# Exploring a minibinder interface on YbeY

Target, the endoribonuclease YbeY from an Anaerolineae bacterium: MITVKKTISLPIQEWRSYKATLAQAAKATLAAISSKEKGDITLVLSNDAQIRSLNHQFRGIDSPTDVLSFNIDEFNPQSGRKYLGDVIISIERAEEQARSAAHPLTAELALLTVHGILHLCGYDHDQPADRAQMWALQKAILSSLGIDLPFPNG

Starting minibinder, 89 residues: MTIEEIYDLYVRTRGDVREAVRELAEYLRERGKTKEADFLERVAEKKLAQIMENADPGALAFIFLLLAVRFADPLGVDSDDLDPPSYFQ

Predicted structure:
């Protein structure tokens, strides 16, 4: 089950679009790494101030970041699936990155969602081989959503 | 339990996430949802074990709301917001 929340105020039409984008990206990611789409995830669209506080409290890093993943991996009796964890996204970082990359904000939000979920699932980009695998998965998933981006995301 | 009742629980426990989780788990057990209460407590323990000491009250409120969101009454009109009410400290 994909749960999508926000901690920011948004016009209703923008929120509906972003919520759909996050949910679709999450479902596509789970389908790509599991033939049965198994797992519960909470996605939260937030801002720099909140994500900075969380980054500090969980990671010891007092600065904003574009995405944080909190891995849980506990059985959820309500759904009969594993609760994989939470992915928190800063809309301000997403806006900055979308502008810098010259693509729509919704494409960036999809990218960050895919990236955050792959991290929840144990993918990594610290080593060249792991980085290449993660980038290939991200590209394939985004392509399945009609999003064709030419770059790695760090 | 509505998202508003969850907010009220957090305020009543004075922002003590462990106590708020304990009360939410008891609420679930009183209603025969023991597996759900156990799940809540396991998830809460994992999240709280990852926290730096002297956690910021705003971060603690957010952590509690992330834990509790799965138990909010879906009959609420708009449950998409996790931003705690201004009476959170």
């Amino acid at each position: 089950m994909i749960t999508v929340k926000k901690t920011i105020s948004l016009p209703i039409q923008e929120w509906r679009s972003y919520k759909a984008t996050l949910a679709q990206a999450a479902k596509a990611t789970l389908a790509a790494i599991s033939s049965k789409e198994k797992g519960d995830i909470t996605l939260v669209l937030s801002n720099d101030a909140q994500i900075r506080s969380l980054n500090h409290q969980f990671r010891g890093i007092d600065s904003p970041t574009d995405v944080l993943s909190f891995n849980i991996d506990e059985f959820n009796p309500q759904s009969g699936r594993k609760y994989l964890g939470d992915v928190i996204i800063s809309i301000e970082r997403a806006e900055e990155q979308a502008r810098s990359a010259a693509h729509p904000l919704t494409a960036e939000l999809a990218l960050l969602t895919v990236h955050g979920i792959l991290h929840l699932c144990g993918y990594d980009h610290d080593q060249p081989a792991d980085r290449a695998q993660m980038w290939a998965l991200q590209k394939a998933i985004l392509s399945s959503l009609g999003i064709d981006l030419p770059f790695p995301n760090g | 339990m509505t998202i508003e009742e969850i907010y009220d629980l957090y305020v009543r426990t004075r922002g003590d996430v462990r106590e708020a989780v304990r009360e939410l788990a008891e609420y679930l057990r009183e209603r025969g949802k023991t597996k759900e209460a156990d799940f809540l407590e396991r998830v809460a323990e994992k999240k709280l074990a990852q926290i730096m000491e002297n956690a910021d009250p705003g971060a603690l409120a957010f952590i509690f709301l992330l834990l509790a969101v799965r138990f909010a009454d879906p009959l609420g009109v708009d449950s998409d917001d996790l931003d705690p009410p201004s009476y959170f400290q």

The site combined hydrophobic target residues, including V44, L54, F58, I72 and I88, with charged ones such as K5, K19, E74 and D86. The binder's helix 3 lay along the target's I72 to Q78 stretch, helix 4 placed F62 against target L54 and I88, and the tail reached target K6, W15 and K19.

All structures and binding outcomes here were predicted by computer, not measured. Each step added mutations to the template, the best design up to that point. Mutations always refer to the binder.

## 1. A55V and D83H

These two loop mutations left predicted binding about the same. Valine at 55 leaned on target Q57, which alanine had only grazed, while H83 brushed target T7 where aspartate had no lasting partner. Binder R70 meanwhile lost its hydrogen bond to target T42. The template stayed.

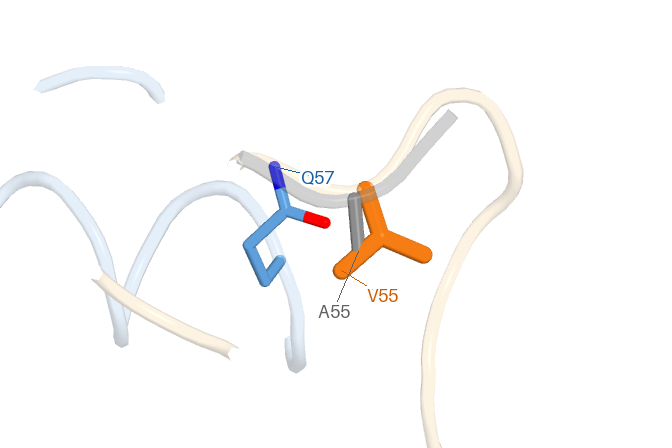
A55V beside target Q57, with the old side chain in gray, the new one in orange and target residues in blue. These views use one predicted model apiece and draw its polar contacts as dashes; the text follows the consensus of the predictions, so the two can differ.

## 2. P74L

P74L, in helix 4, was predicted to boost binding. The proline had made no consistent contact, whereas leucine packed against target Q78, and binder K47 and Q50 picked up target F70. Leucine reaches farther and restores the backbone NH that proline lacks, so better packing and a more regular helix were both plausible explanations. This design became the template.

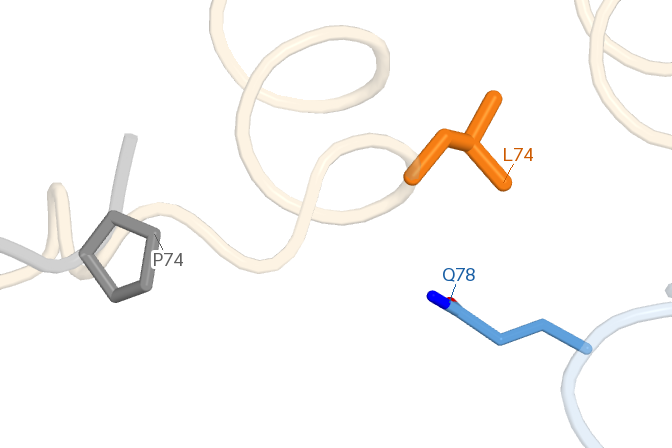
P74L near target Q78, with the old binder overlaid on the new pose.

## 3. I51L

Swapping the loop's I51 for leucine made no real difference to the modelled interaction. Both isomers rested on target Q57 and F58, suggesting that this spot was indifferent to where the side chain branched. Isoleucine remained.

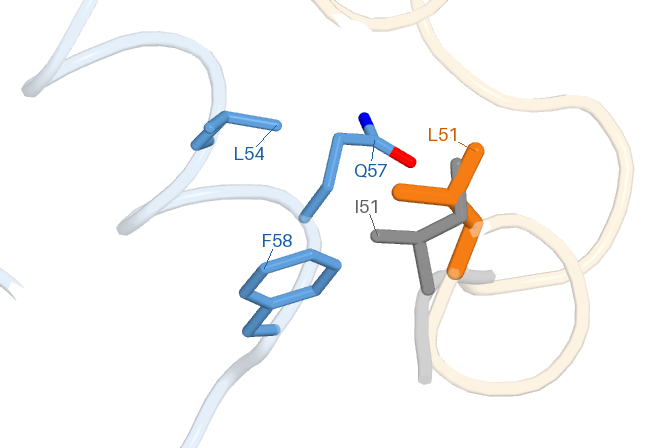
I51L with target L54, Q57 and F58.

## 4. E36D and F62Q

With E36D in helix 3 and F62Q in helix 4, predicted binding held level. Either acid at 36 only skimmed target P77. Glutamine at 62 kept the phenylalanine's contacts with target Q50 and L54 but gave up T7 and I88. The ring looked central, yet it proved replaceable in this pairing. Neither mutation was kept.

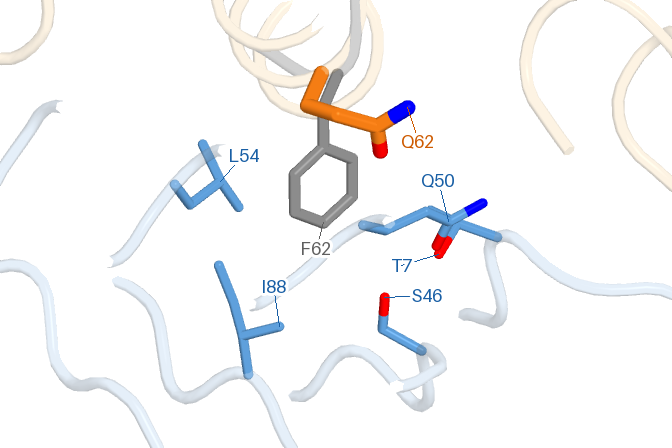
F62Q among target T7, S46, Q50, L54 and I88.

## 5. K35H and R42K

K35H and R42K, both in helix 3, brought neither a predicted gain nor a loss. Histidine sat on target P77 as lysine had. Arginine at 42 had formed a salt bridge with target E74 and a hydrogen bond to the F75 backbone, while the shorter lysine merely packed against E74. New backbone hydrogen bonds from binder Q50 and I51 to target R59 may have compensated. The template was unchanged.

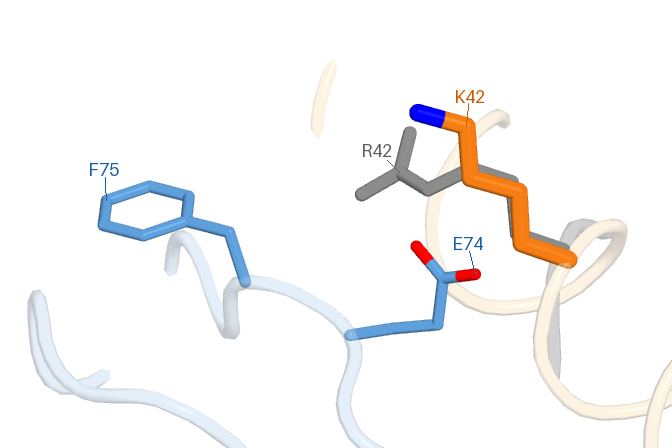
R42K next to target E74 and F75.

## 6. F62S and L66Y

The modelled interaction was about as strong after F62S and L66Y in helix 4. Serine retained only target Q50 from the phenylalanine's partners. Tyrosine at 66 left target V44, kept F70 and I88, reached L54 and F58, and hydrogen bonded to D86. One large ring may have made up for the removal of another, but the pair was not adopted.

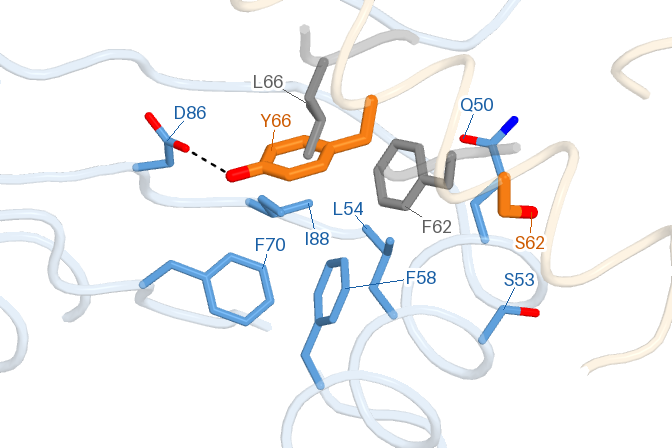
L66Y and F62S with target Q50, L54, F58, F70, D86 and I88.

## 7. F62Y and L66Q

F62Y with L66Q had little effect on predicted binding. Tyrosine preserved the phenylalanine's contacts and added target V44. Glutamine at 66 abandoned the hydrophobic V44, F70 and I88 of the target and lay against its D86 instead. Position 66 thus tolerated a polar residue, at least with an aromatic neighbor at 62. The template stood.

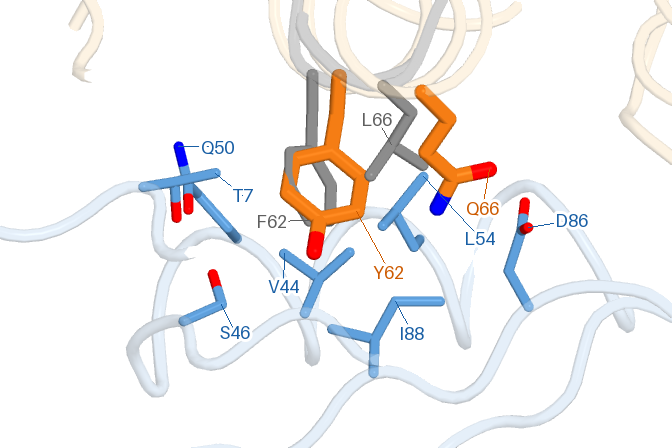
F62Y and L66Q near target T7, V44, L54, D86 and I88.

## 8. F62I and I63F

Moving the ring one place along helix 4, through F62I and I63F, left the modelled interaction essentially unchanged. The smaller I62 touched target Q50 and L54 but no longer T7 or I88. At 63, phenylalanine traded isoleucine's contacts with target L54 and F70 for F58. This different hydrophobic arrangement was not carried forward.

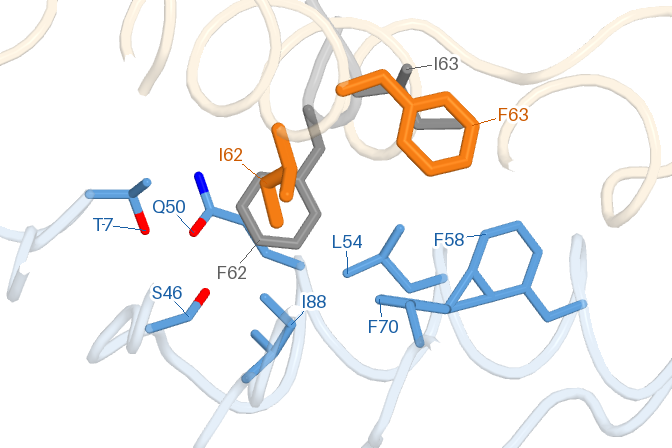
F62I and I63F with target T7, Q50, L54, F58, F70 and I88.

## 9. K46H and I51S

Predicted binding barely moved with K46H in helix 3 and I51S in the following loop. Histidine replaced lysine's salt bridge to target E74 with a hydrogen bond and lost touch with target I72. Serine stayed against target F58 and hydrogen bonded to Q57, where isoleucine had simply packed. Both positions seemed to accept alternative chemistry, and the template was retained.

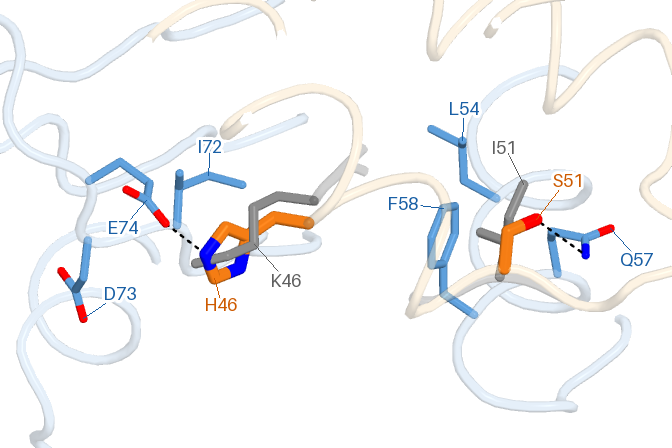
K46H and I51S with target Q57, F58, I72 and E74.

## 10. D81Q

The tail mutation D81Q was predicted to leave binding much as it was. In the template, the aspartate had touched target I12, hydrogen bonded to W15 and formed salt bridges with R16 and K19. Glutamine held none of these. Exposed salt bridges compete with water and often contribute little, which might explain the tolerance. D81 stayed.

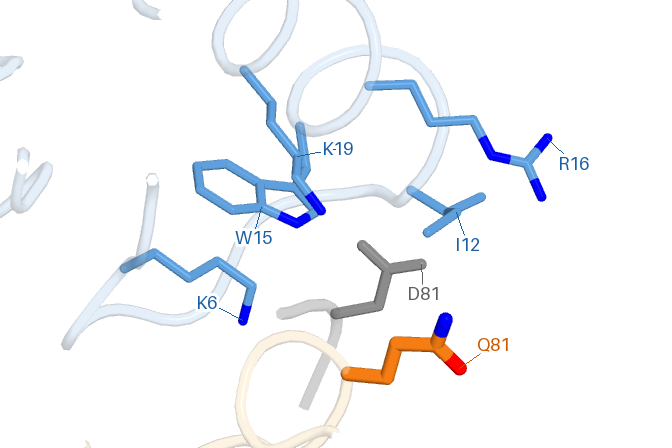
D81Q near target K6, I12, W15, R16 and K19.

## 11. K35E and K47Y

The modelled interaction got stronger with K35E and K47Y in helix 3. Position 35 stayed on target P77 despite its reversed charge. Tyrosine at 47 kept lysine's packing on target F70 and I72, added F58, and exchanged the salt bridge to D86 for a hydrogen bond. A ring tipped with a hydroxyl suits a hydrophobic patch bordered by an acid, although the gain could not be assigned to either mutation alone. Both entered the template.

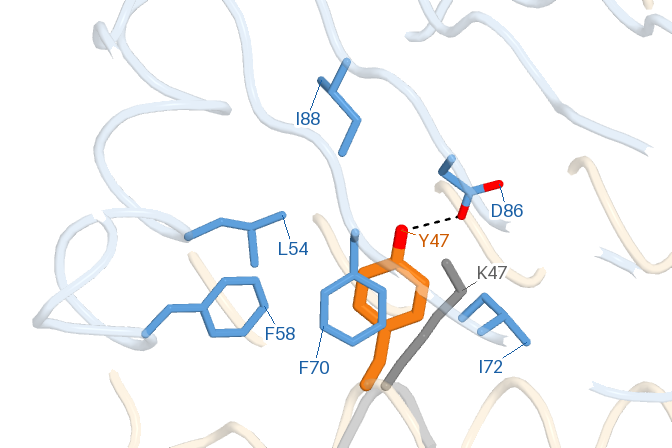
K47Y among target F58, F70, I72 and D86.

## 12. L65F and P84D

L65F in helix 4 and P84D in the tail produced no clear change in predicted binding. Phenylalanine extended leucine's contact with target T7 to K5 and V44, while aspartate lost the proline's hold on target T7 and I8. The binder also shifted on the target, making the local effects hard to separate. Neither mutation was retained.

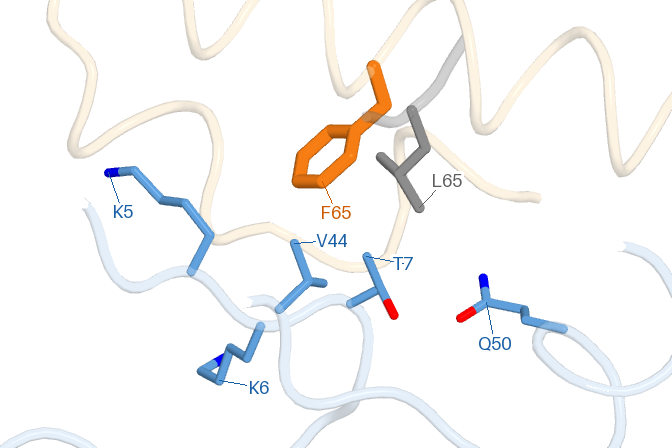
L65F with target K5, T7 and V44.

## 13. E41Q and A68F

E41Q in helix 3 and A68F in helix 4 gave a predicted gain. Neither position made steady contact with the target before or after, so direct contacts did not explain it. Elsewhere, binder F62, V69 and R70 gained packing on target S46, T7 and T42, respectively, while the tail lost some interactions. An effect on the binder's own fold was one possibility. The pair joined the template.

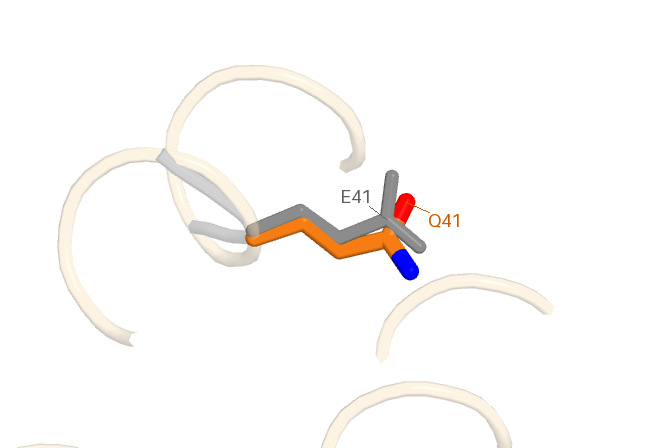
E41Q, with no target residue close enough to be drawn.

## 14. I63M and L82W

Together, I63M in helix 4 and L82W in the tail were predicted to diminish binding. Isoleucine had packed on target L54, which methionine hardly reached. L82 had rested on target T7 and hydrogen bonded through its backbone to K6, whereas tryptophan only grazed K6. The bulky indole may have fitted poorly beside the target's strand, though either mutation could have been responsible. Both were discarded.

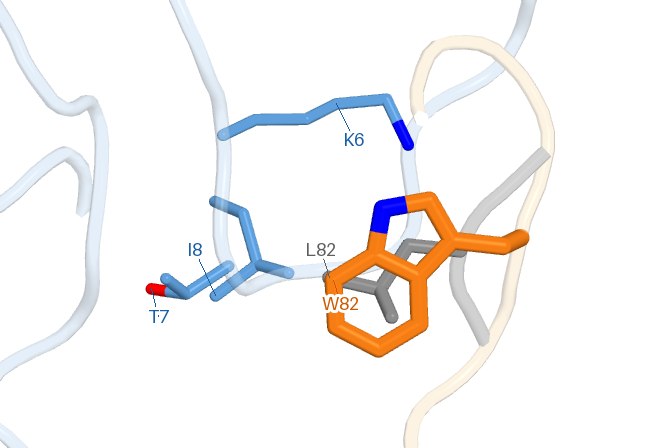
L82W near target K6, T7 and I8.

## 15. Y47K and M52R

Restoring lysine with Y47K, alongside the loop mutation M52R, left the modelled interaction about level. Lysine lost target F58, kept F70 and I72, and recovered its salt bridge with D86. Arginine at 52 only skimmed target Q57 and R59, much as methionine had skimmed Q57. This cautioned against crediting step 11 to tyrosine alone. The template kept Y47 and M52.

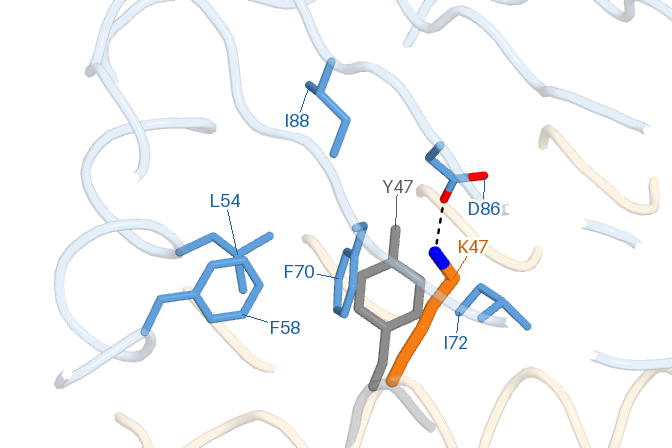
Y47K with target F58, F70, I72 and D86.

## 16. G58A

G58A, in helix 4, was neutral for predicted binding. Glycine and alanine each made only glancing contact with target S53. Alanine generally favors helices more than glycine does, but no benefit showed here, and glycine remained.

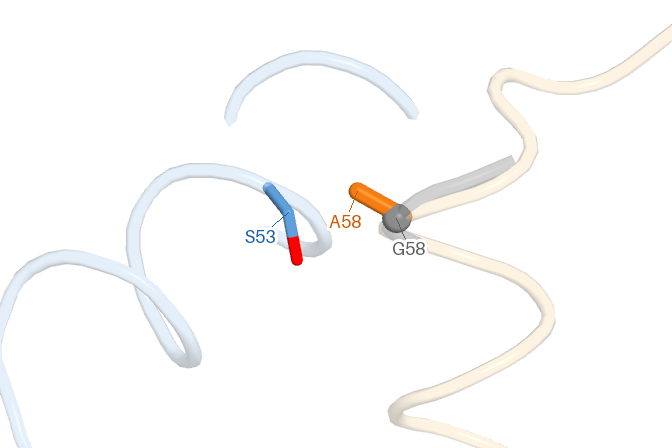
G58A beside target S53.

## 17. A59R and V69K

A59R and V69K, both in helix 4, caused a large predicted loss. Alanine had sat against target S53 and Q57. Arginine left S53, stayed on Q57, and added a hydrogen bond to target H56 and a salt bridge with target D62. Valine had packed on target K5 and T7, with a backbone hydrogen bond to K5. Lysine kept T7 but lost K5, bonding to the target's K6 backbone instead.

Long, charged side chains may have crowded these close contacts, and K69 may have been repelled by target K5. Whichever mattered more, the new polar contacts did not make up for it, and the pair was dropped.

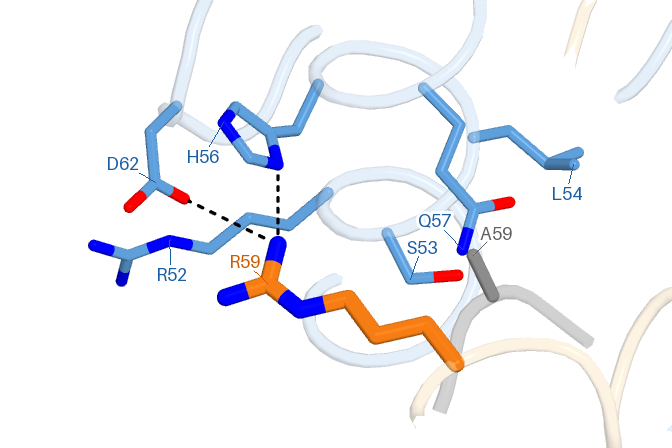
A59R with target S53, H56, Q57 and D62.

## The resulting design

The best design came from step 13 and carried K35E, E41Q, K47Y, A68F and P74L. It was predicted to bind far better than the starting design, with a confidently modelled interface.

Final sequence: MTIEEIYDLYVRTRGDVREAVRELAEYLRERGKTEEADFLQRVAEKYLAQIMENADPGALAFIFLLLFVRFADLLGVDSDDLDPPSYFQ

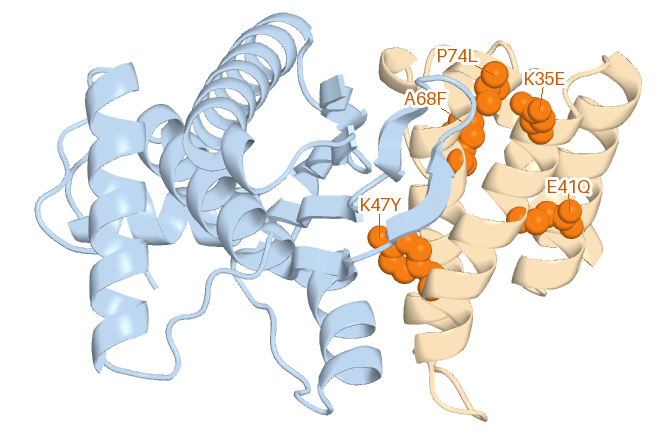
The final complex, with the target in pale blue, the binder in pale orange and side chains that differ from the start as orange spheres.

## What this target wants from a binder

The predictions favor a largely hydrophobic interface with polar partners around it. On binder helix 3, F39 covered target P77 and Y83, and the basic R42 and K46 paired with target E74. Tyrosine or lysine at 47 bridged the target's F70 and I72 patch and its D86. On helix 4, F62, I63 and L66 covered target V44, L54 and I88, though paired substitutions there were often tolerated. In the tail, the acidic D80 met target W15 and K19.

The clearest preference is for leucine over proline at binder position 74, against target Q78. The predictions also favor two pairs, E35 with Y47 and Q41 with F68, the latter away from the interface.

They favor keeping the compact, nonpolar A59 and V69 and the aliphatic I63 and L82. The combinations to avoid are R59 with K69 and, less severely, M63 with W82. Extra salt bridges were a poor guide to predicted binding: those of binder D81 were dispensable, and new ones accompanied the largest loss.